Tuning a minibinder against the UPF0235 protein DSZ28_01075

The starting design was an 88-residue minibinder that laid its first and third helices against the strands and neighbouring loops of DSZ28_01075, a UPF0235 protein from Gammaproteobacteria. All structures and binding effects described here were computed, and none was measured.

Target: MTSLRIKVVPGASRSEIAGWLNDRLKVRVAAVPENGKANRAVEDLLSKALGISSRQVHITAGTQSPRKTVEIEGLSLLDIKNQLGANNT

Starting design: MTKKEKKELKKGLKAIKKLKEEDYEDALIMYKSRMSKKQIKEFKKEWDKAAIEIVQAQINHVLENGKPMTADEIDDAFDKFAEGFLAQ

Computed backbone of the complex, before any changes:
Amino acid sequence: MTSLRIKVVPGASRSEIAGWLNDRLKVRVAAVPENGKANRAVEDLLSKALGISSRQVHITAGTQSPRKTVEIEGLSLLDIKNQLGANNT
Amino acid sequence: MTKKEKKELKKGLKAIKKLKEEDYEDALIMYKSRMSKKQIKEFKKEWDKAAIEIVQAQINHVLENGKPMTADEIDDAFDKFAEGFLAQ
């Protein structure tokens, strides 16, 4: 199980992976920030982008914060960075 | 300031510039529904002002700690500045 740090931008025009802010993945979601809708949208976007089940993607910290931690089953951090295009600087 | 501290400060200033430039549009998206039309017009100016304040904090942080503020600390500083602007 791998911990991935993200920053969520809710209310975007569409859901997309927006690149990396150093070690934190920037994620835009179209959902509003309330009632867990943005969190669900993040889990769905990441599972699709990584080609895994949504059950393998869980927000475990920062549920009330734009800076969140996501637990990902079945992929290493290197796998995730390779699939999402890591910042190599 | 030592040579090592100058090197670390350069890294920290680069991190601030990156976040300032890359995060502005996302910060605007994130906060726009909570801003008046006047606040939206002023937001870029306030964002640039925040970056200047954070540069000063970064200098002090390197002098005190020998290392720059982390990207998370810088990002949090920008968010706190935006929240303060919205509270006006």

On the binder's first helix, Asp23 formed salt bridges with the target's Lys7 and Lys26, and Asp26 with Lys26 and Arg28. Nearby, binder residues Leu19, Ile29 and Met30 rested on the target's Leu21, Val9 and Pro10, respectively. On the third helix, Ala71 touched the target's Asn22, while Asp72, Asp75, Asp76 and Asp79 faced a basic patch made of target residues Arg5, Lys7, Arg24 and Arg67.

Each candidate was made from, and compared with, the best design so far, called the reference. Edits always refer to binder positions.

1. A71L, D72E and D76E, all on the third helix, brought a large predicted gain. Leu71 and Glu72 made backbone hydrogen bonds with the target's Asn22, and Glu72 kept the salt bridges to Arg5 and Arg24. Glu76 lay against the target's Arg67 without the former salt bridge. The edits came together, so this comparison could not apportion credit. The candidate became the reference.

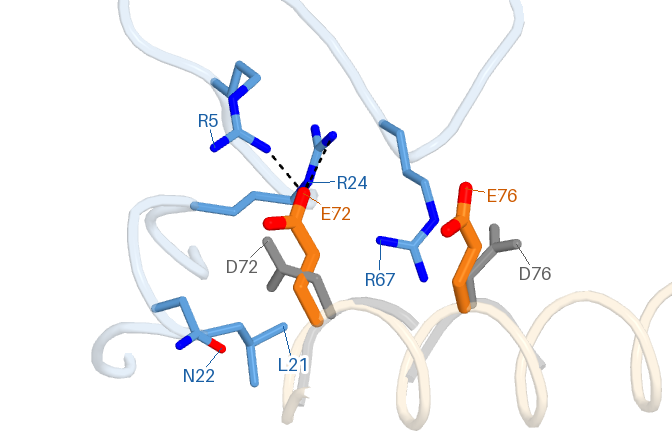
D72E and D76E near target Arg5, Arg24 and Arg67, with the old binder overlaid on the new pose, old side chains gray, new ones orange and target residues blue. Each close-up shows one of several predicted models, with close polar atoms joined by dashes; the discussion ignores those that don't recur across predictions.

2. With E72D and E76D, the modelled interface deteriorated sharply. Asp76 recovered its salt bridge to the target's Arg67, but positions 71 and 72 lost their hydrogen bonds to Asn22. Only Leu71 distinguished this sequence from the start, so the leucine alone apparently could not sustain the earlier gain. The reference stayed.

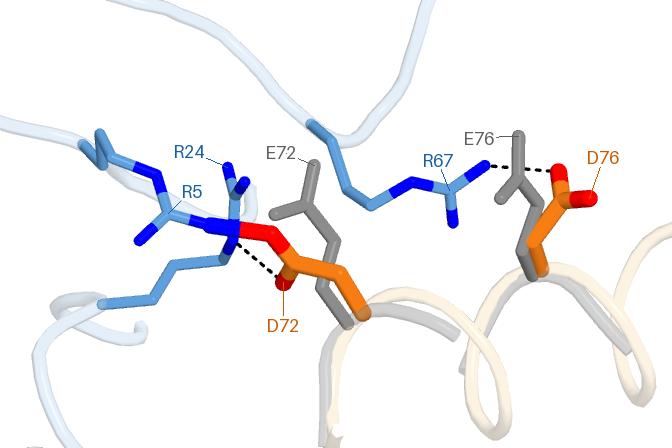
E72D and E76D near target Arg5, Arg24 and Arg67, with the old binder overlaid on the new pose.

3. D23N left predicted affinity about level. Removing this first-helix charge ended a salt bridge to the target's Lys26, which the asparagine only grazed. Binder Asp26 still paired with that lysine, perhaps making Asp23 dispensable. The edit was not kept.

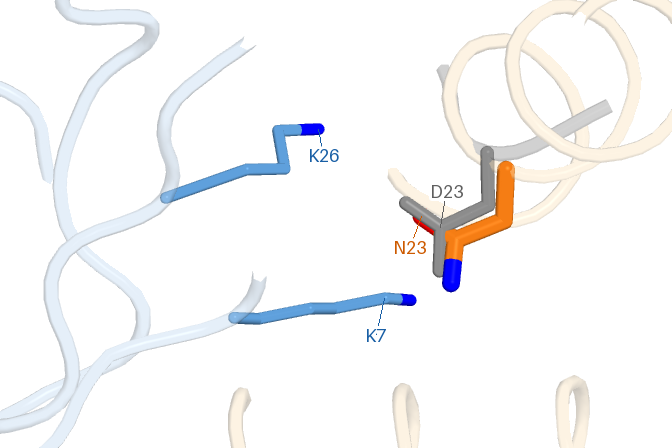
D23N beside target Lys7 and Lys26.

4. D75Y caused a large predicted loss and was dropped. Asp75 had sat against the target's Lys7 and Leu21, forming salt bridges with Lys7 and Arg67. Tyrosine instead lay on the target's Arg24 and Arg67 and hydrogen-bonded to the target's Asp23. Those contacts were probably poor compensation for a charge placed between basic side chains.

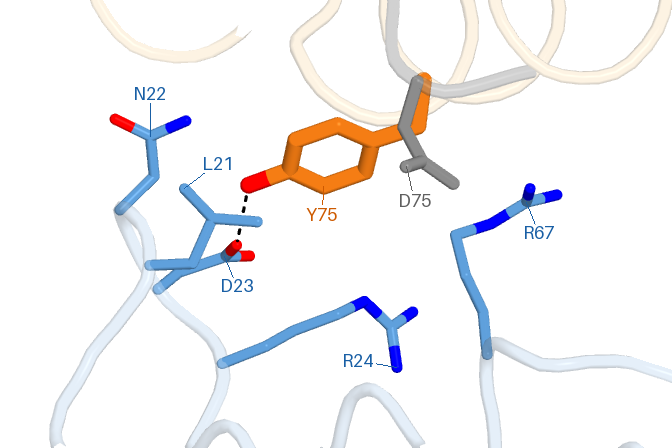
D75Y among target Leu21, Asp23, Arg24 and Arg67, with the old binder overlaid on the new pose.

5. After E72Q and E76G, predicted affinity fell steeply, and the binder could not be placed reliably. Glutamine lacks the charge that had paired with the target's Arg5 and Arg24, while glycine removes the side chain that touched Arg67 and tends to loosen helices. Either could have been responsible, and neither was kept.

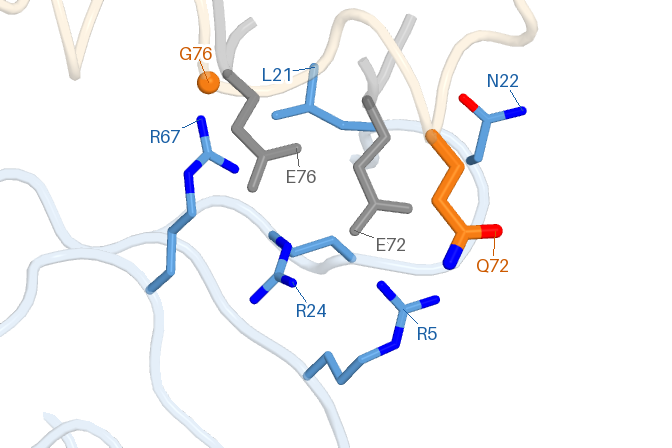
E72Q and E76G overlaid on the earlier pose, near target Arg5, Arg24 and Arg67.

6. I29V made no appreciable difference to the modelled interface. Isoleucine had touched the target's Val9 and Gly11, whereas the shorter valine reached only Gly11. A smaller hydrophobic residue seemed tolerable here, but the reference was unchanged.

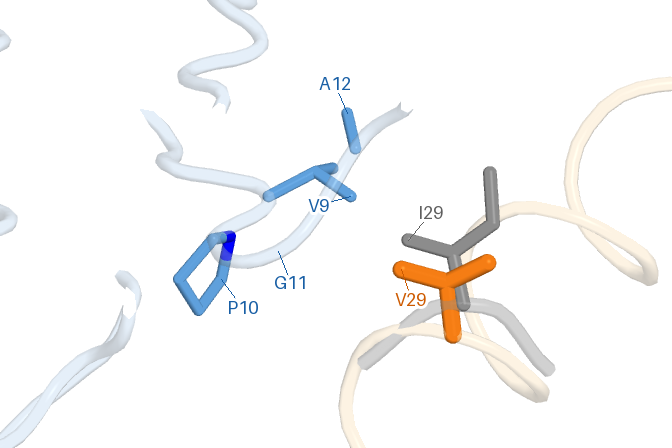
I29V beside target Val9, Pro10, Gly11 and Ala12.

7. E21K and I29L, both on the first helix, raised predicted affinity. Leu29 kept contact with the target's Val9 and exchanged Gly11 for Ala12, while binder Glu22 gained a salt bridge to the target's Lys26. Position 21 had no lasting contact before or after. Leucine may fit this nonpolar patch better, though an indirect effect of Lys21 could not be excluded. Both edits entered the reference.

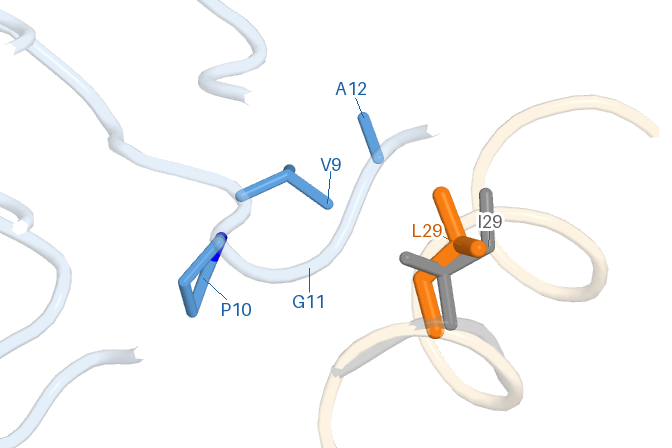
I29L beside target Val9, Pro10, Gly11 and Ala12.

8. E72W with E76D produced a large predicted loss. Tryptophan spread over the target's Leu21, Arg24 and Arg67, giving up the salt bridges to Arg5 and Arg24 and the hydrogen bond to Asn22. Asp76 paired with Arg67, while binder Asp75 stopped doing so. The missing charge at 72 may have hurt, but Asp76 was also a suspect, as in candidate 2. Both edits were discarded.

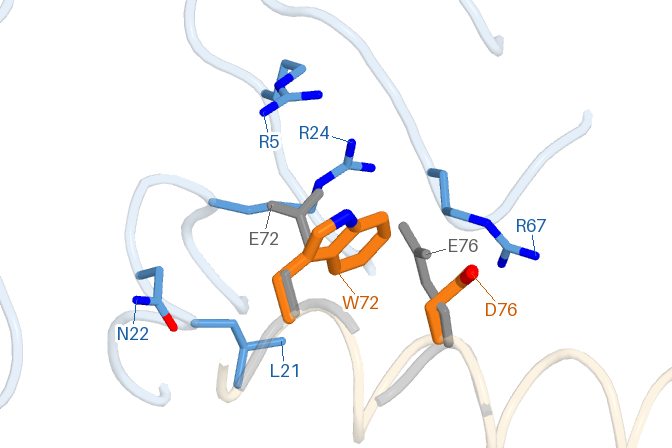
E72W and E76D near target Arg5, Leu21, Asn22, Arg24 and Arg67.

9. Predicted affinity dropped sharply with D79Y, leaving the reference in place. Asp79, farther along the third helix, had formed salt bridges with the target's Lys7 and Arg67. Tyrosine simply leaned on the target's Pro66. As at position 75, charge pairing appeared more valuable than aromatic surface.

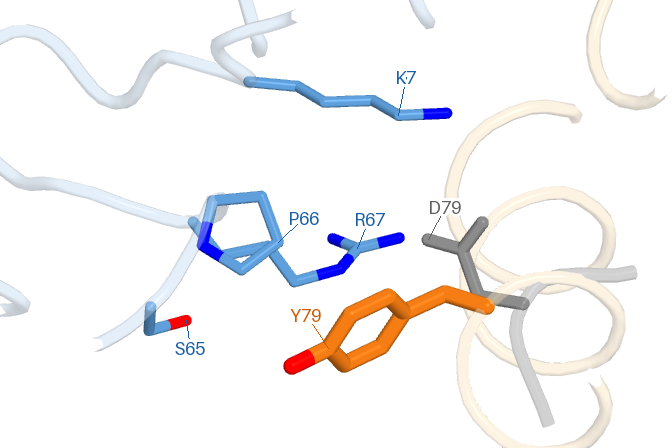
D79Y near target Lys7, Pro66 and Arg67.

10. E22D and D26L made the modelled interface much worse, with no dependable binding arrangement. Glu22 had paired with the target's Lys26, and Asp26 with Lys26 and Arg28 while touching Val9. Shortening one acid and replacing the other with a hydrocarbon plausibly left those basic residues poorly matched. The pair was set aside.

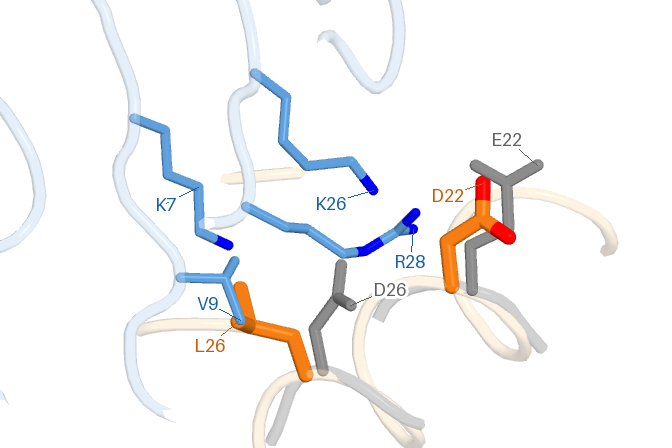
E22D and D26L overlaid on the earlier pose, near target Val9, Lys26 and Arg28.

11. D26Q and L29W led to a large predicted loss, and the binder's position became uncertain. Glutamine is polar but cannot reproduce the salt bridges to the target's Lys26 and Arg28. Tryptophan may also have been too bulky for leucine's place on Val9 and Ala12. Neither edit was carried forward.

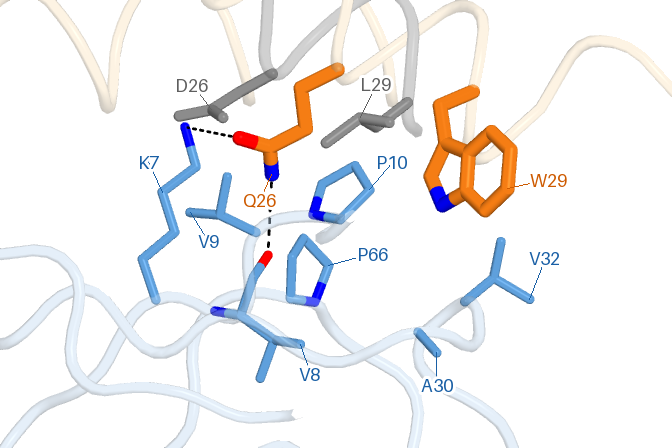
D26Q and L29W near target Lys7, Val9, Pro10 and Pro66.

12. Combining D23E, L29Y and E76P lowered predicted affinity greatly and gave no trustworthy pose. The edits lengthened the acid facing the target's Lys26, enlarged the residue on Val9 and Ala12, and put a proline in the third helix near Arg67. Proline disrupts helical hydrogen bonding, but its share of the loss was unknown. The reference stood.

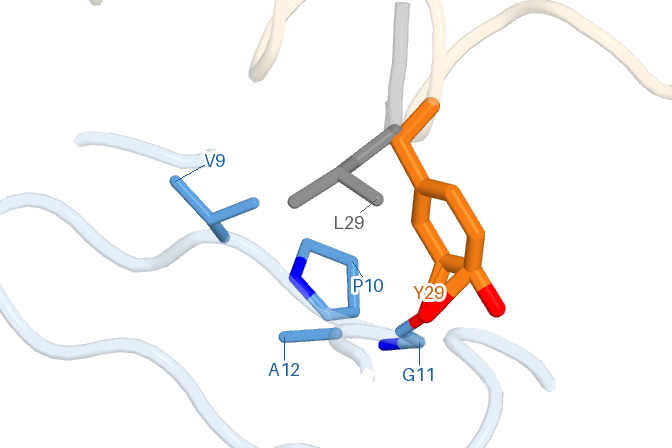
L29Y beside target Val9, Pro10, Gly11 and Ala12.

13. D26W alone caused the modelled interface to deteriorate severely, leaving the pose unresolved, and was rejected. A large neutral ring replaced the acid that had paired with the target's Lys26 and Arg28. Crowding may have contributed, but the leucine and glutamine candidates shared the loss of charge, suggesting that Asp26 was an electrostatic anchor.

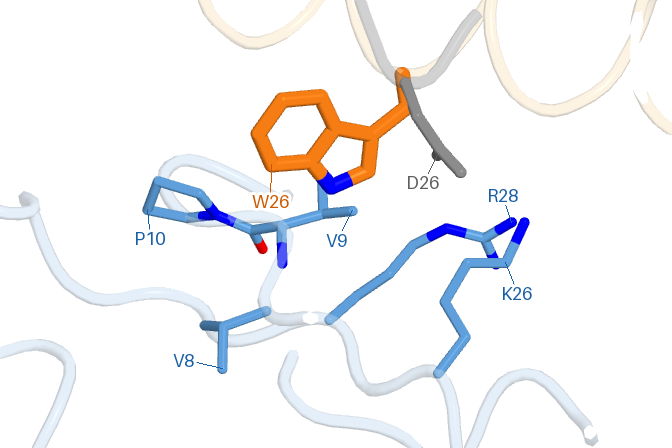
D26W overlaid on the earlier pose, near target Val9, Lys26 and Arg28.

14. E76K left predicted affinity essentially unchanged. Glu76 had only brushed the target's Arg67 in the reference, and lysine lay against it despite approaching the like charge of Arg24. Position 76 therefore seemed not to need an acid. The reference retained glutamate.

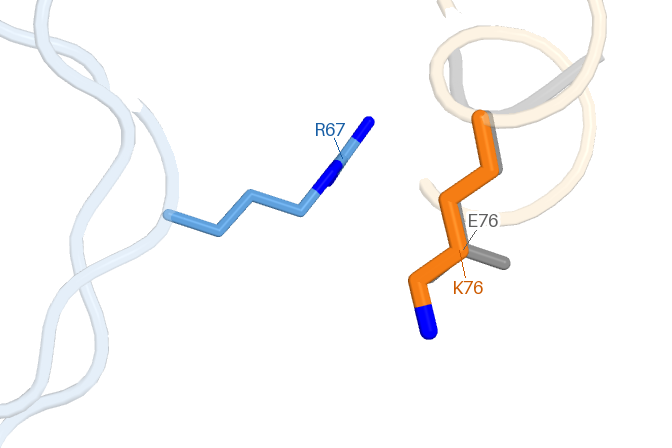
E76K beside target Arg67.

15. D75F brought a large predicted loss, with no convincing placement of the binder, and was not adopted. Phenylalanine can pair with neither the target's Lys7 nor its Arg67. Together with the tyrosine result, this suggested a need for a compact acid, although size and charge had changed together.

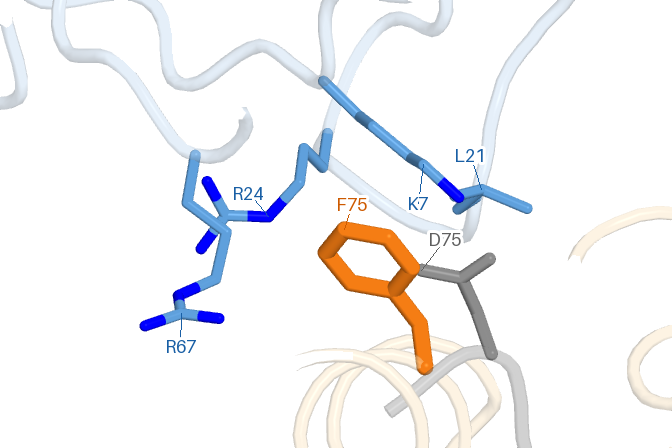
D75F among target Lys7, Leu21, Arg24 and Arg67.

16. With L19N and L29R, predicted affinity fell. Asn19 lost the leucine's contact with the target's Leu21. Arg29 still touched the target's Val9, but left Ala12 and brought its positive charge close to Arg28. Repulsion and lost hydrophobic contact were both plausible causes, and the reference remained.

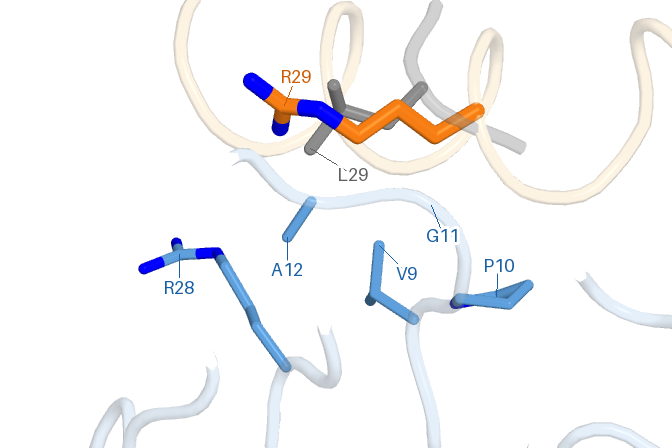
L29R near target Val9, Ala12 and Arg28.

17. E72D improved the modelled interface and became the reference. The shorter acid preserved contacts with the target's Arg5, Leu21, Asn22 and Arg24, packed against Arg24 and added a salt bridge to Arg67. Candidate 2 had included the same edit alongside E76D, so Asp76 may have been the liability there, though the designs also differed at positions 21 and 29.

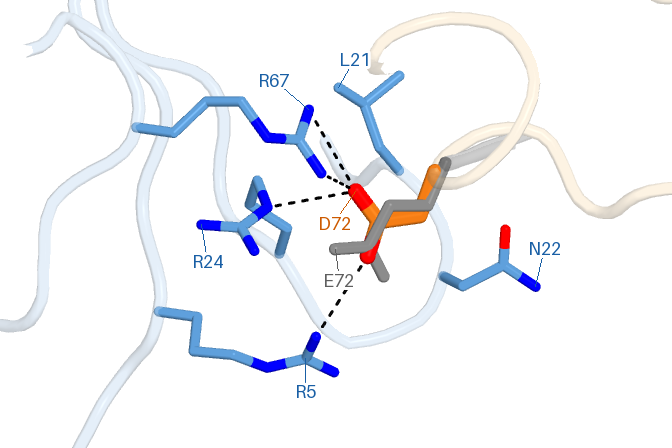
E72D among target Arg5, Leu21, Asn22, Arg24 and Arg67.

18. L29E, D72N and D75S together gave a large predicted loss and no reliable pose. They put a charge on the target's nonpolar Val9 and Ala12 patch and neutralized acids facing Arg5, Lys7, Arg24 and Arg67. Even small polar replacements may not make up for those salt bridges, but the effects were inseparable. None of the edits was kept.

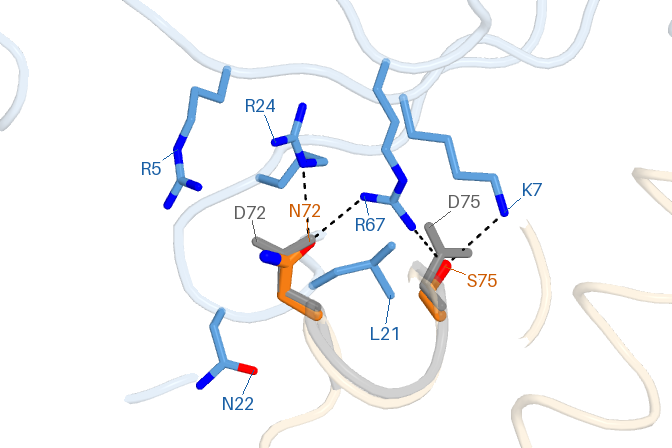
D72N and D75S near target Arg5, Lys7, Arg24 and Arg67.

Candidate 17 was the best design overall, with a confidently modelled interface and a large predicted gain over the start. It carried E21K, I29L, A71L and D76E, with position 72 back at its original aspartate.

Final design: MTKKEKKELKKGLKAIKKLKKEDYEDALLMYKSRMSKKQIKEFKKEWDKAAIEIVQAQINHVLENGKPMTLDEIDEAFDKFAEGFLAQ

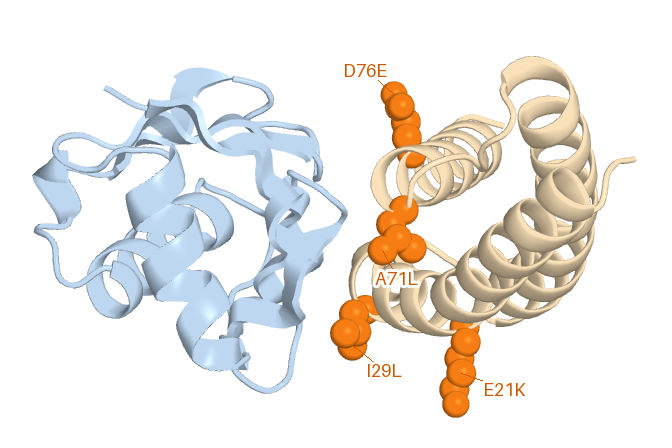
The final complex, with the target pale blue, the binder pale orange and side chains that differ from the start as orange spheres.

Against this target, the predictions favored well-placed acids flanked by modest hydrophobic residues. Binder Asp26 served the target's Lys26 and Arg28, Asp75 and Asp79 served Lys7 and Arg67, and Asp72, preferred over glutamate in the final background, served Arg5, Arg24 and Arg67. Every candidate that removed the charge at one of these positions suffered a large predicted loss, with single edits supporting the case at 26, 75 and 79.

The favored nonpolar contacts were binder Leu29 on the target's Val9 and Ala12, Met30 on Val9, Pro10 and Pro66, and Leu71 on Leu21, though none was shown to help in isolation. Position 23 tolerated asparagine, and 76 accepted the long, helix-friendly glutamate or lysine. The predictions argued most clearly against trading the anchoring acids for aromatic rings. More tentatively, since these edits came in combinations, they discouraged aromatic or charged residues at 29 and aspartate, glycine or proline at 76.